# Fitting a helical minibinder to a Nostoc cupin

The target is a cupin domain-containing protein from an unclassified Nostoc, and the sequence used here may be just one domain of it.

Target sequence: MKKHYCYAIQVNQTPSEEELKDLDIFNYPIWTKEVSDIAQVYDADKLCYFLEGEVLVNPIWGEPVHIKKGDLVTFHAGVSSTWQVKSDVKIHYCYPD

The binder is an 86-residue minibinder that meets it mainly through two helices.

Starting binder sequence: EEESLPEILRRAIKALKIIAKGVEDEEELMKQLKFVVRELIRFLEEHGLDEELARKLERIIRKVKDARELIRIAIDILEEALKENQ

Modelled complex:
Amino acid sequence: MKKHYCYAIQVNQTPSEEELKDLDIFNYPIWTKEVSDIAQVYDADKLCYFLEGEVLVNPIWGEPVHIKKGDLVTFHAGVSSTWQVKSDVKIHYCYPD
Amino acid sequence: EEESLPEILRRAIKALKIIAKGVEDEEELMKQLKFVVRELIRFLEEHGLDEELARKLERIIRKVKDARELIRIAIDILEEALKENQ
């Protein structure tokens, strides 16, 4: 049995305009990060819409996740990962709970 | 099992090292390091893996109050555990 324990990194690579509108994602704060290696630790669910950039996310539990411009990504509570920020990122984010 | 304990240890060590270098605020450092270590403890206990390591990590979280010392000790413990699983 293949393990699906990416521990709650859900990537929607083609979110519809209706879905983005329903989430009101573009009214949430923007976070940016230059090319670097960083750690991201989430003690609550975090929803991110990637406006720019490319990231390889390496969670401690699970498979690496490639994220790019246009991706709508949910990081569920409990995810601990490192990010290889390959090109400068710009992200709308919120805590949906 | 598709994920091995050595691989998980390597990922945890990498995450803690990046946290130690990148997080300057001591309160935030403590929060992030404890979160990683507690999730690792949960993983070890949940899978019945290396109970001695889990207990060691629980002990240092309770005993060590300085974030910089705690994260260094945690990394050392994990690096030693990684060597023992080679």
């Amino acid at each position: 049995m293949k393990k699906h324990y990416c521990y709650a990194i859900q990537v929607n690579q083609t979110p519809s305009e209706e879905e983005l509108k329903d989430l009101d994602i573009f009214n949430y704060p923007i976070w940016t990060k230059e090319v670097s290696d960083i750690a991201q630790v989430y003690d609550a669910d975090k929803l991110c819409y990637f406006l720019e950039g490319e990231v390889l996310v390496n969670p401690i539990w699970g498979e690496p996740v490639h994220i790019k411009k246009g991706d709508l990504v949910t990081f569920h509570a409990g995810v601990s990962s490192t990010w290889q920020v390959k090109s400068d990122v710009k992200i709308h984010y919120c805590y949906p709970d | 099992e598709e994920e091995s304990l050595p691989e998980i240890l390597r990922r945890a060590i990498k995450a803690l090292k990046i946290i130690a270098k990148g997080v300057e605020d001591e309160e935030e450092l403590m929060k992030q390091l404890k979160f990683v270590v507690r999730e690792l403890i949960r993983f070890l206990e949940e899978h019945g893996l290396d109970e001695e390591l889990a207990r060691k990590l629980e002990r240092i979280i309770r005993k060590v109050k300085d974030a910089r010392e705690l994260i260094r000790i945690a990394i050392d413990i994990l690096e030693e555990a990684l060597k023992e699983n080679q």

The site on the target combines strand residues I38, A39, P59, S81 and T82 with loop residues V41 to D43, I60 to E63, and G78 to S80. Every structure and effect described here comes from computational prediction, and binding has not been measured. Each candidate carries one or two substitutions and is compared with the parent sequence, meaning the best design up to that point.

## The binder's N-terminal loop

What does E3→V do in the loop leading into helix 1? It is predicted to improve binding. The glutamate lies against the target's W61 and hydrogen-bonds to the backbone of G62, whereas valine simply rests on G62. The binder also loses R11's hydrogen bond to the target's I60 backbone and L40's contact with W61. These losses do not explain a gain, though removing a negative charge near the target's E63 may help. V3 joins the parent sequence.

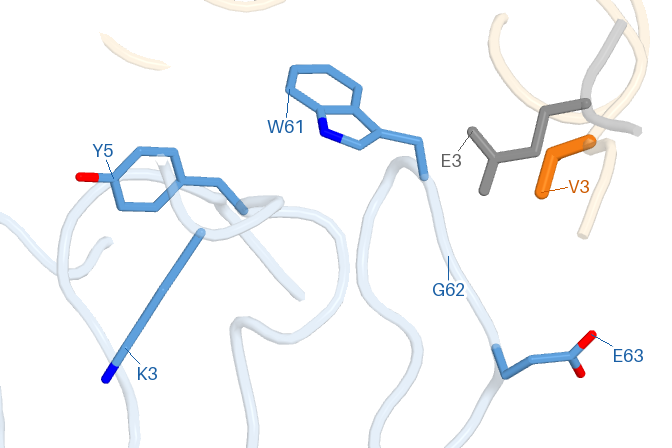
E3→V near the target's W61, G62 and E63, with the old side chain in gray, the new one in orange and target residues in blue. These views use one predicted model apiece and draw its polar contacts as dashes; the description keeps to bonds found in a majority of the models.

## Along helix 2

How does E39→Y fare in helix 2? The prediction is that it impairs binding. The glutamate sits against the target's W61 and G78, but with tyrosine the binder cannot be placed reliably. A rigid ring may be hard to accommodate in this parent, although there are no dependable new contacts to confirm that. E39 stays.

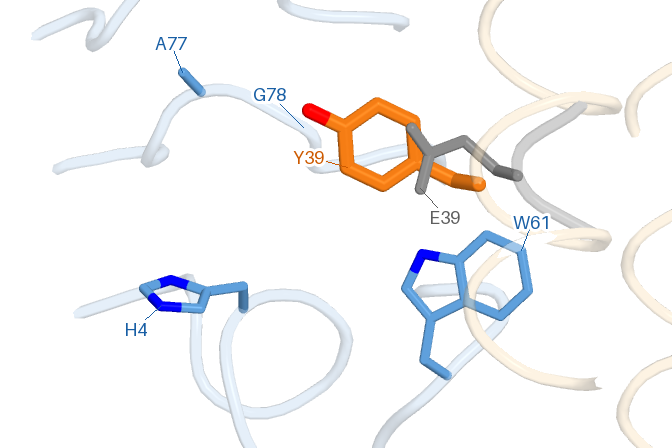
E39→Y beside the target's W61, A77 and G78.

What about L40→F, one position along? This candidate is predicted to impair binding. The leucine has no consistent contact with the target, and phenylalanine only grazes W61. The binder's R11 regains its hydrogen bond to the target's I60 backbone and its E46 meets the target's H4, so the contacts give no clear reason for the decline. The parent keeps L40.

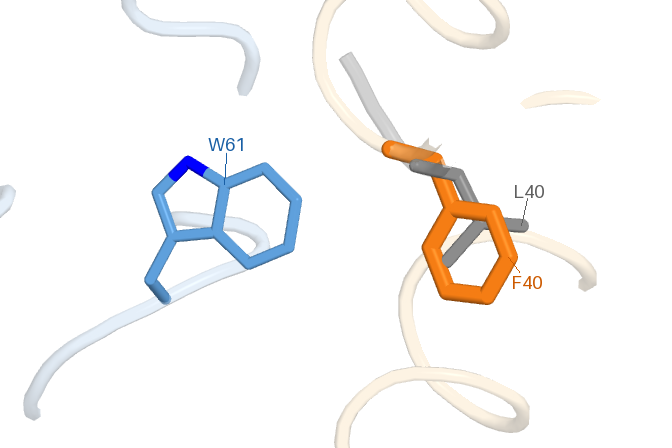
L40→F shown with the target's W61.

Does Q32→R suit the earlier part of helix 2? Binding is predicted to suffer. Glutamine rests against the target's V41, and arginine leaves the binder's position uncertain. A longer, charged side chain is plausibly a poor partner for that small hydrophobic residue, and Q32 is retained.

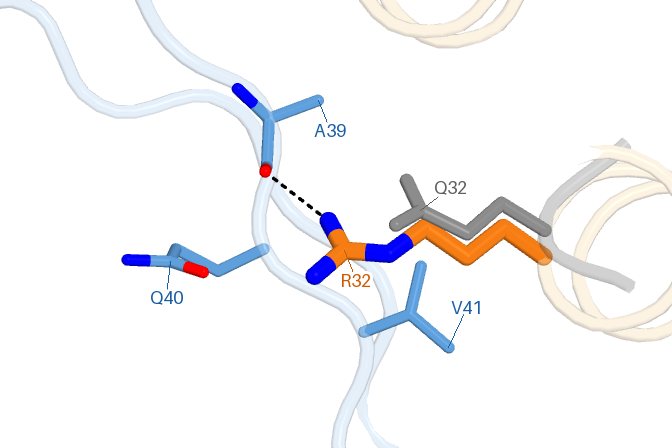
Q32→R near the target's A39, Q40 and V41.

What follows from K31→L next door? Predicted binding is essentially unchanged. Lysine forms a salt bridge with the target's D43, while leucine makes no lasting contact. The bridge therefore seems to contribute little, as is common for exposed charge pairs that compete with water. The parent remains as it is.

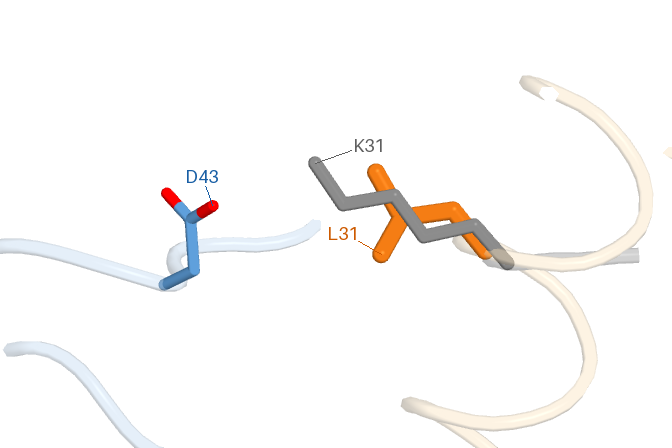
K31→L opposite the target's D43.

## Helices 1 and 2 together

What happens when R11→F in helix 1 accompanies L40→W in helix 2? The pair is predicted to impair binding severely. In the parent, R11 hydrogen-bonds to the backbone of the target's P59 and G62 and lies along I60, while L40 stays clear of the target. The candidate has no trustworthy bound arrangement. Phenylalanine cannot donate arginine's hydrogen bonds, but the bulky tryptophan could share the blame. Neither is kept.

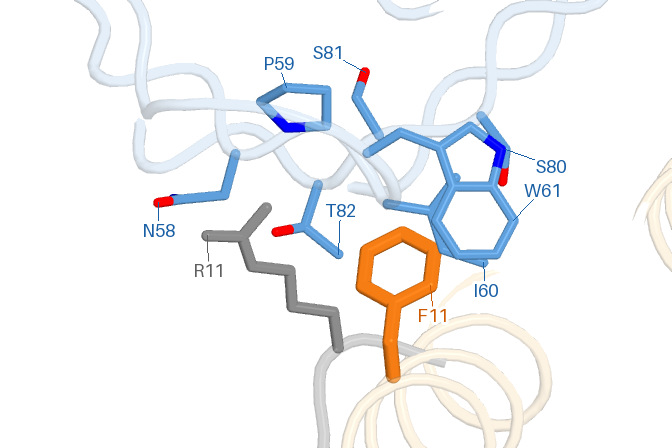
R11→F among the target's P59, I60, W61 and T82.

And if R11→V is combined with E39→W? A large loss of binding is predicted. The parent's R11 holds the target's P59 to G62 stretch and its E39 meets W61 and G78, but the candidate settles into no reliable position. Losing the arginine's hydrogen bonds and adding a large ring at binder position 39 are both possible causes, and the pair is discarded.

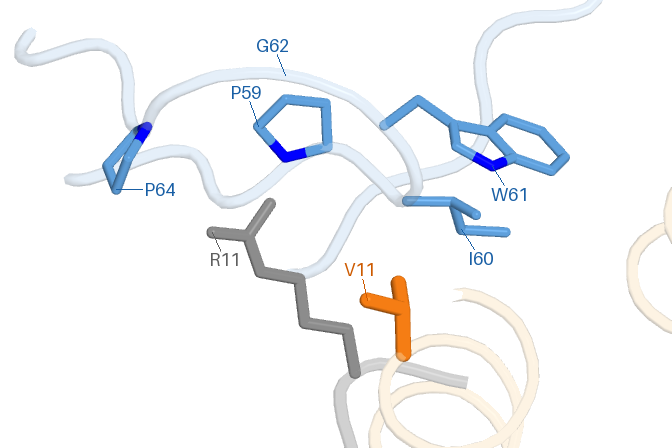
R11→V next to the target's P59, I60, W61 and G62.

How do G22→Q in helix 1 and F35→I in helix 2 work out? Together they are predicted to improve binding. Glycine offers the target nothing, whereas glutamine hydrogen-bonds to the backbone of its A39. Phenylalanine spans the target's V41, Y42 and G78, and the smaller isoleucine sits on V41 and D43. The binder's K14 also comes to rest on the target's T82. The new bond, a better fit at V41, or both could be responsible. Both substitutions enter the parent sequence.

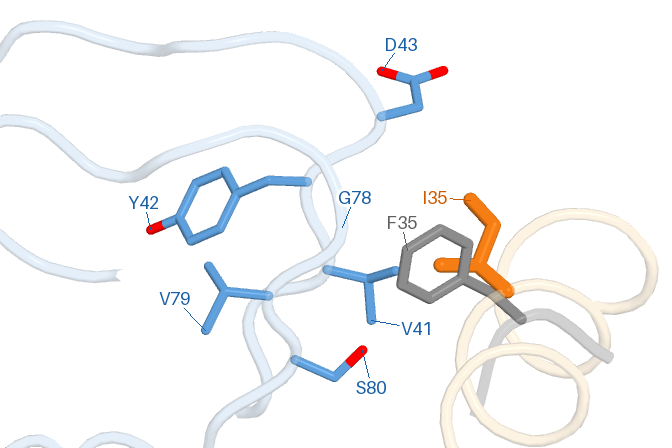
F35→I with the target's V41, Y42, D43 and G78.

## Back at the N-terminal loop

Does E2→H make a difference near the start of the chain? No real change in binding is predicted. The glutamate has no regular partner on the target, and histidine merely brushes E63. The binder's E1 no longer sits close to the like-charged E63, but that relief brings no evident benefit here. E2 remains.

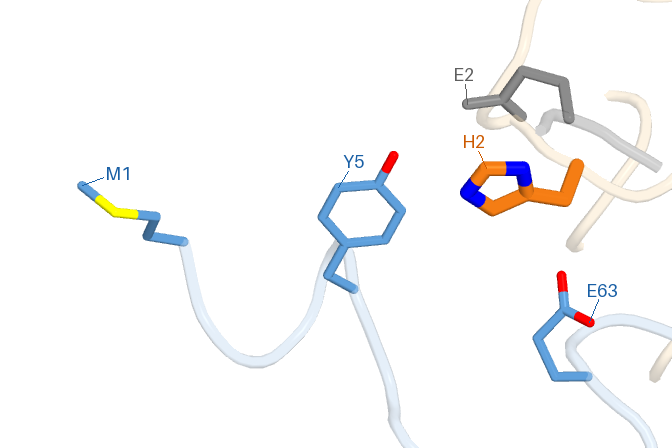
E2→H near the target's M1, Y5 and E63.

Is a hydrophobic residue there, E2→I, any different? Modelled binding again stays about level. Like glutamate, isoleucine fails to engage the target, and the binder's E39 loses a contact with the target's V79. Position 2 appears too peripheral for its chemistry to matter much, so the parent is unchanged.

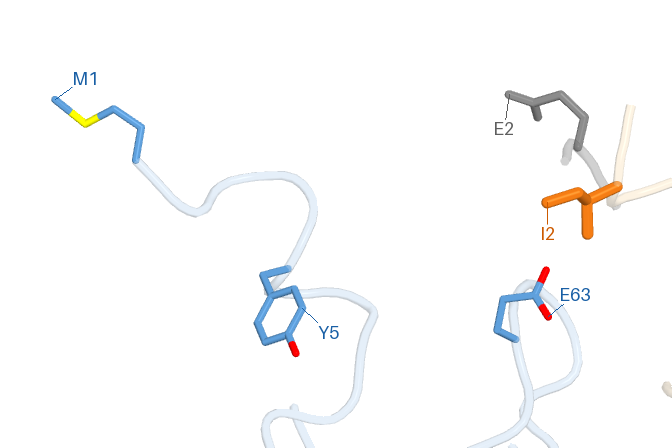
E2→I shown with the target's M1, Y5 and E63.

## Helix 1 against I60 and W61

What comes of A15→V in the middle of helix 1? The prediction is improved binding. Alanine only skims the target's A39 and T82, while valine nestles against I60 and S81. Its extra methyl groups probably fill space that alanine leaves open. The binder's I18 loses contact with the target's T82 and its I19 with A39, and its E1 is no longer close to the target's E63. V15 is carried forward.

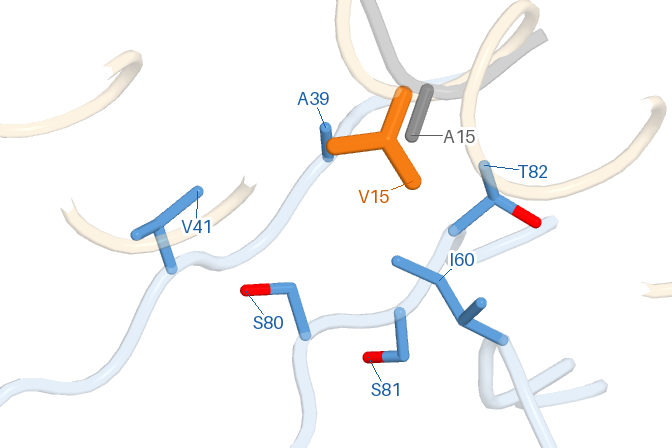
A15→V among the target's A39, I60, S81 and T82.

What is the effect of E1→S at the chain's tip together with I8→V in helix 1? This candidate is predicted to improve binding. E1 has no stable partner, and serine lightly touches the target's E63. Valine keeps isoleucine's contact with the target's W61, which gains the binder's H47 as a neighbor and loses its E39. Less negative charge near E63 or a closer fit around W61 may account for the result, but the two cannot be separated. The parent sequence takes both.

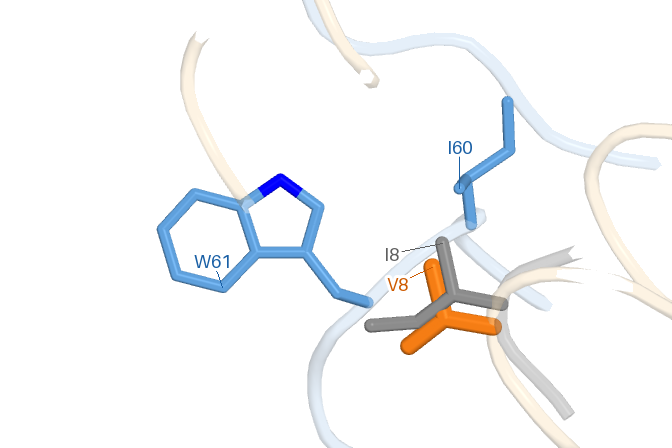
I8→V beside the target's I60 and W61.

## Both helices across the target's loops and strands

How does E39→Y behave in this parent when paired with F43→I, also in helix 2? Binding is predicted to stay much the same. E39 now lies along the target's G78, V79 and S80, hydrogen-bonding to the backbone and side chain of S80. Tyrosine gives up those bonds but contacts the target's Y7, I60, V79 and S80. Isoleucine keeps phenylalanine's contact with W61 and adds I60, while the binder's S1 and R42 meet the target's E63 and Y7, respectively.

New packing may offset the lost bonds. Tyrosine is tolerated here, unlike earlier, perhaps because of the smaller residue at binder position 43 or the intervening substitutions. Neither change is adopted.

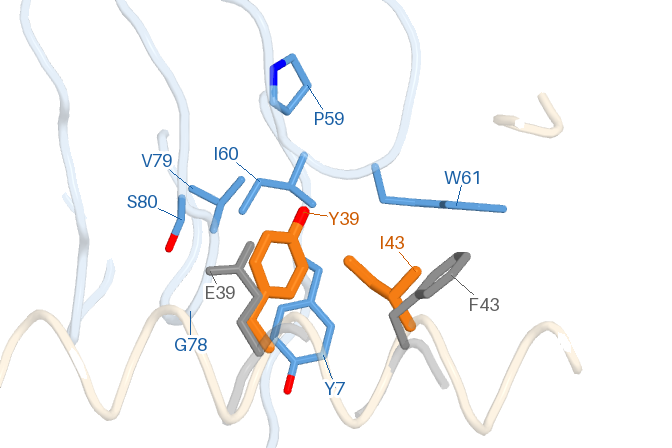
E39→Y and F43→I with the target's Y7, I60, W61, V79 and S80.

What does the conservative K31→R achieve? Its predicted effect on binding is negligible. Arginine forms the same salt bridge to the target's D43 as lysine, and the binder's E39 replaces its H47 against the target's W61. As with leucine, the result suggests that little depends on this position. K31 stays.

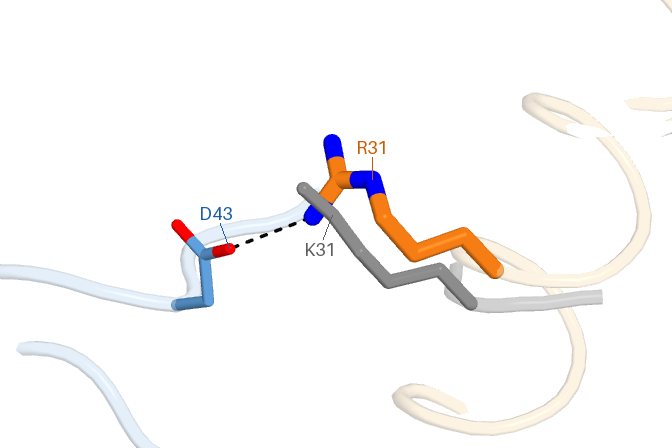
K31→R facing the target's D43.

Where do I18→F in helix 1 and E39→S in helix 2 lead? They are predicted to impair binding. Phenylalanine extends isoleucine's contacts with the target's I38 and A39 to D37 and T82. Serine, however, meets only W61, giving up glutamate's hold on G78 to S80, hydrogen bonds included, and the binder's H47 leaves W61. Serine may be too short to reach that loop, though the phenylalanine could also be at fault. Both are dropped.

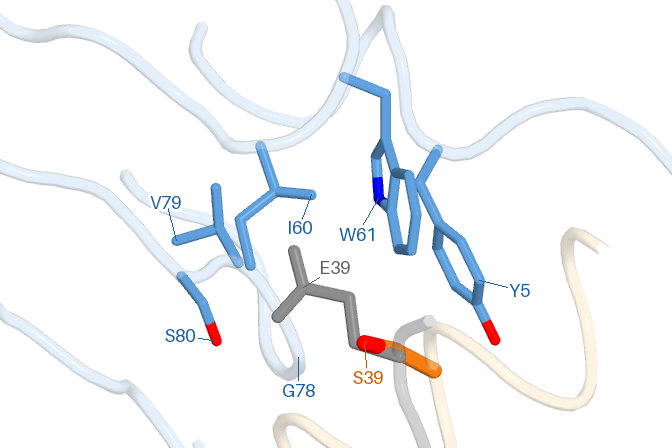
E39→S near the target's W61, G78, V79 and S80.

Does the added hydroxyl of F43→Y matter in helix 2? Predicted binding hardly moves. Either ring rests on the target's W61, and the hydroxyl finds no hydrogen-bond partner on the target. The binder's R42 picks up a contact with the target's Y5, to no apparent advantage. F43 is retained.

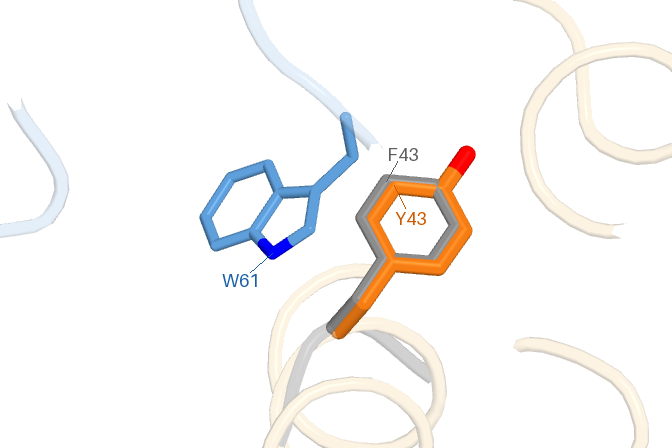
F43→Y against the target's W61.

What about I18→L in helix 1 with L40→V in helix 2? The pair is predicted to leave binding about where it is. Leucine covers the target's I38 and A39 just as isoleucine does, and neither residue at binder position 40 engages the target. The binder's Q22 gains contact with I38 and A39, and its R42 with the target's Y5. These aliphatic exchanges seem to preserve the fit, and the parent stands.

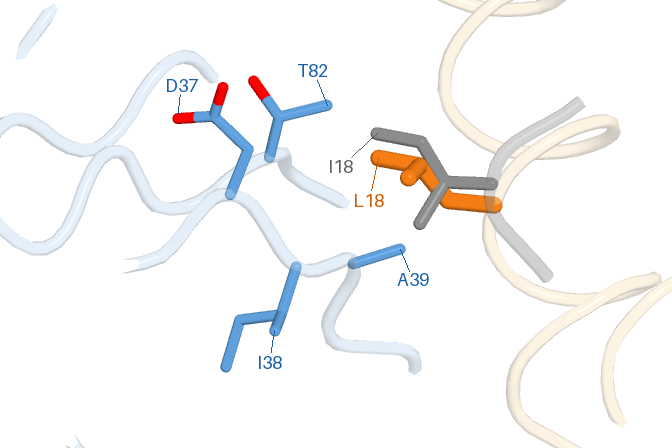
I18→L with the target's D37, I38, A39 and T82.

How does R11→F fare alongside I19→T, both in helix 1? Predicted binding falls sharply. Phenylalanine still lies on the target's I60, but arginine's hydrogen bonds to the P59 and G62 backbone are gone. Threonine, like isoleucine, only grazes the target's A39 and V41, and the binder's Q22 adds contact with A39. With so little altered at position 19, the lost hydrogen bonds are the likelier cause. Neither substitution is kept.

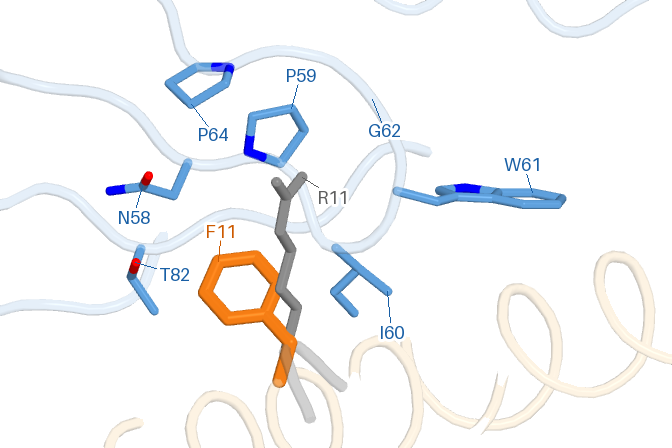
R11→F beside the target's P59, I60, W61 and G62.

And R11→L in helix 1, combined with R42→Q in helix 2? This is predicted to impair binding. Leucine preserves the contact with the target's I60 but cannot hydrogen-bond to its backbone. The binder's R42 only brushes the target's G78, and glutamine loses even that. R11 is never replaced alone, yet every candidate lacking it does worse, which suggests that hydrophobic contact cannot stand in for its polar tip. Both arginines stay.

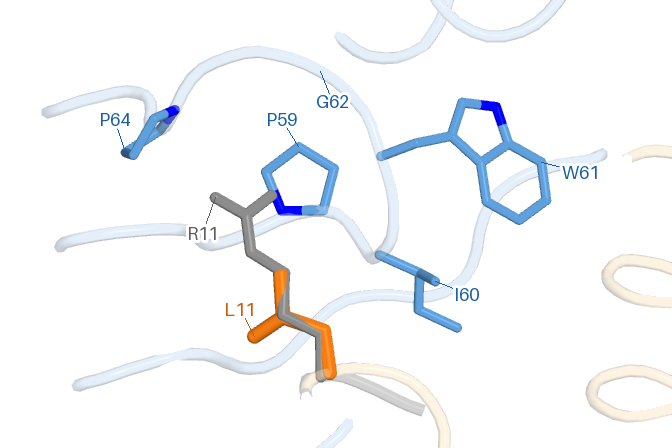
R11→L near the target's P59, I60 and G62.

## The whole interface

The best design carries E1→S, E3→V, I8→V, A15→V, G22→Q and F35→I. It is predicted to bind far better than the starting design, and its interface is modelled with confidence.

Final binder sequence: SEVSLPEVLRRAIKVLKIIAKQVEDEEELMKQLKIVVRELIRFLEEHGLDEELARKLERIIRKVKDARELIRIAIDILEEALKENQ

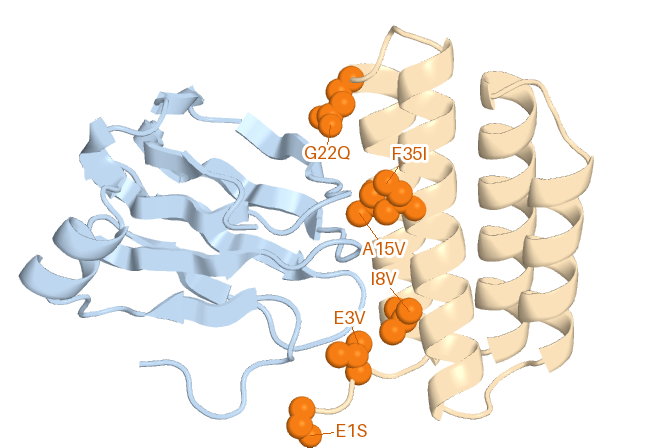
The final complex, with the target in pale blue, the binder in pale orange and the side chains that differ from the start as orange spheres.

On this target, the predictions favor compact hydrophobic side chains supported by well-placed hydrogen bonds. The target's W61 is surrounded by the binder's V3, V8, F43 and H47, and its I60 by R11, A12 and V15. The target's V41 takes the binder's Q32, I35 and V36, while its I38 and A39 accept isoleucine or leucine at binder position 18. Valine at binder positions 3 and 15 has the most direct support, since each helps as a single substitution.

Among the polar contacts, the predictions most strongly favor arginine at binder position 11, reaching the backbone of the target's P59 and G62. They are also consistent with keeping Q22 for the target's A39 backbone and E39 for its S80, although these bonds are never tested in isolation. Binder positions 2 and 31 tolerate varied chemistry, and position 43 accepts tyrosine as well as phenylalanine.

The predictions weigh against hydrophobic replacements for the binder's R11, arginine at position 32, aromatic rings at position 40 and glutamate at position 3. At binder position 39 they call for caution, since the only replacement that holds level is tyrosine, in a later parent and with isoleucine at position 43.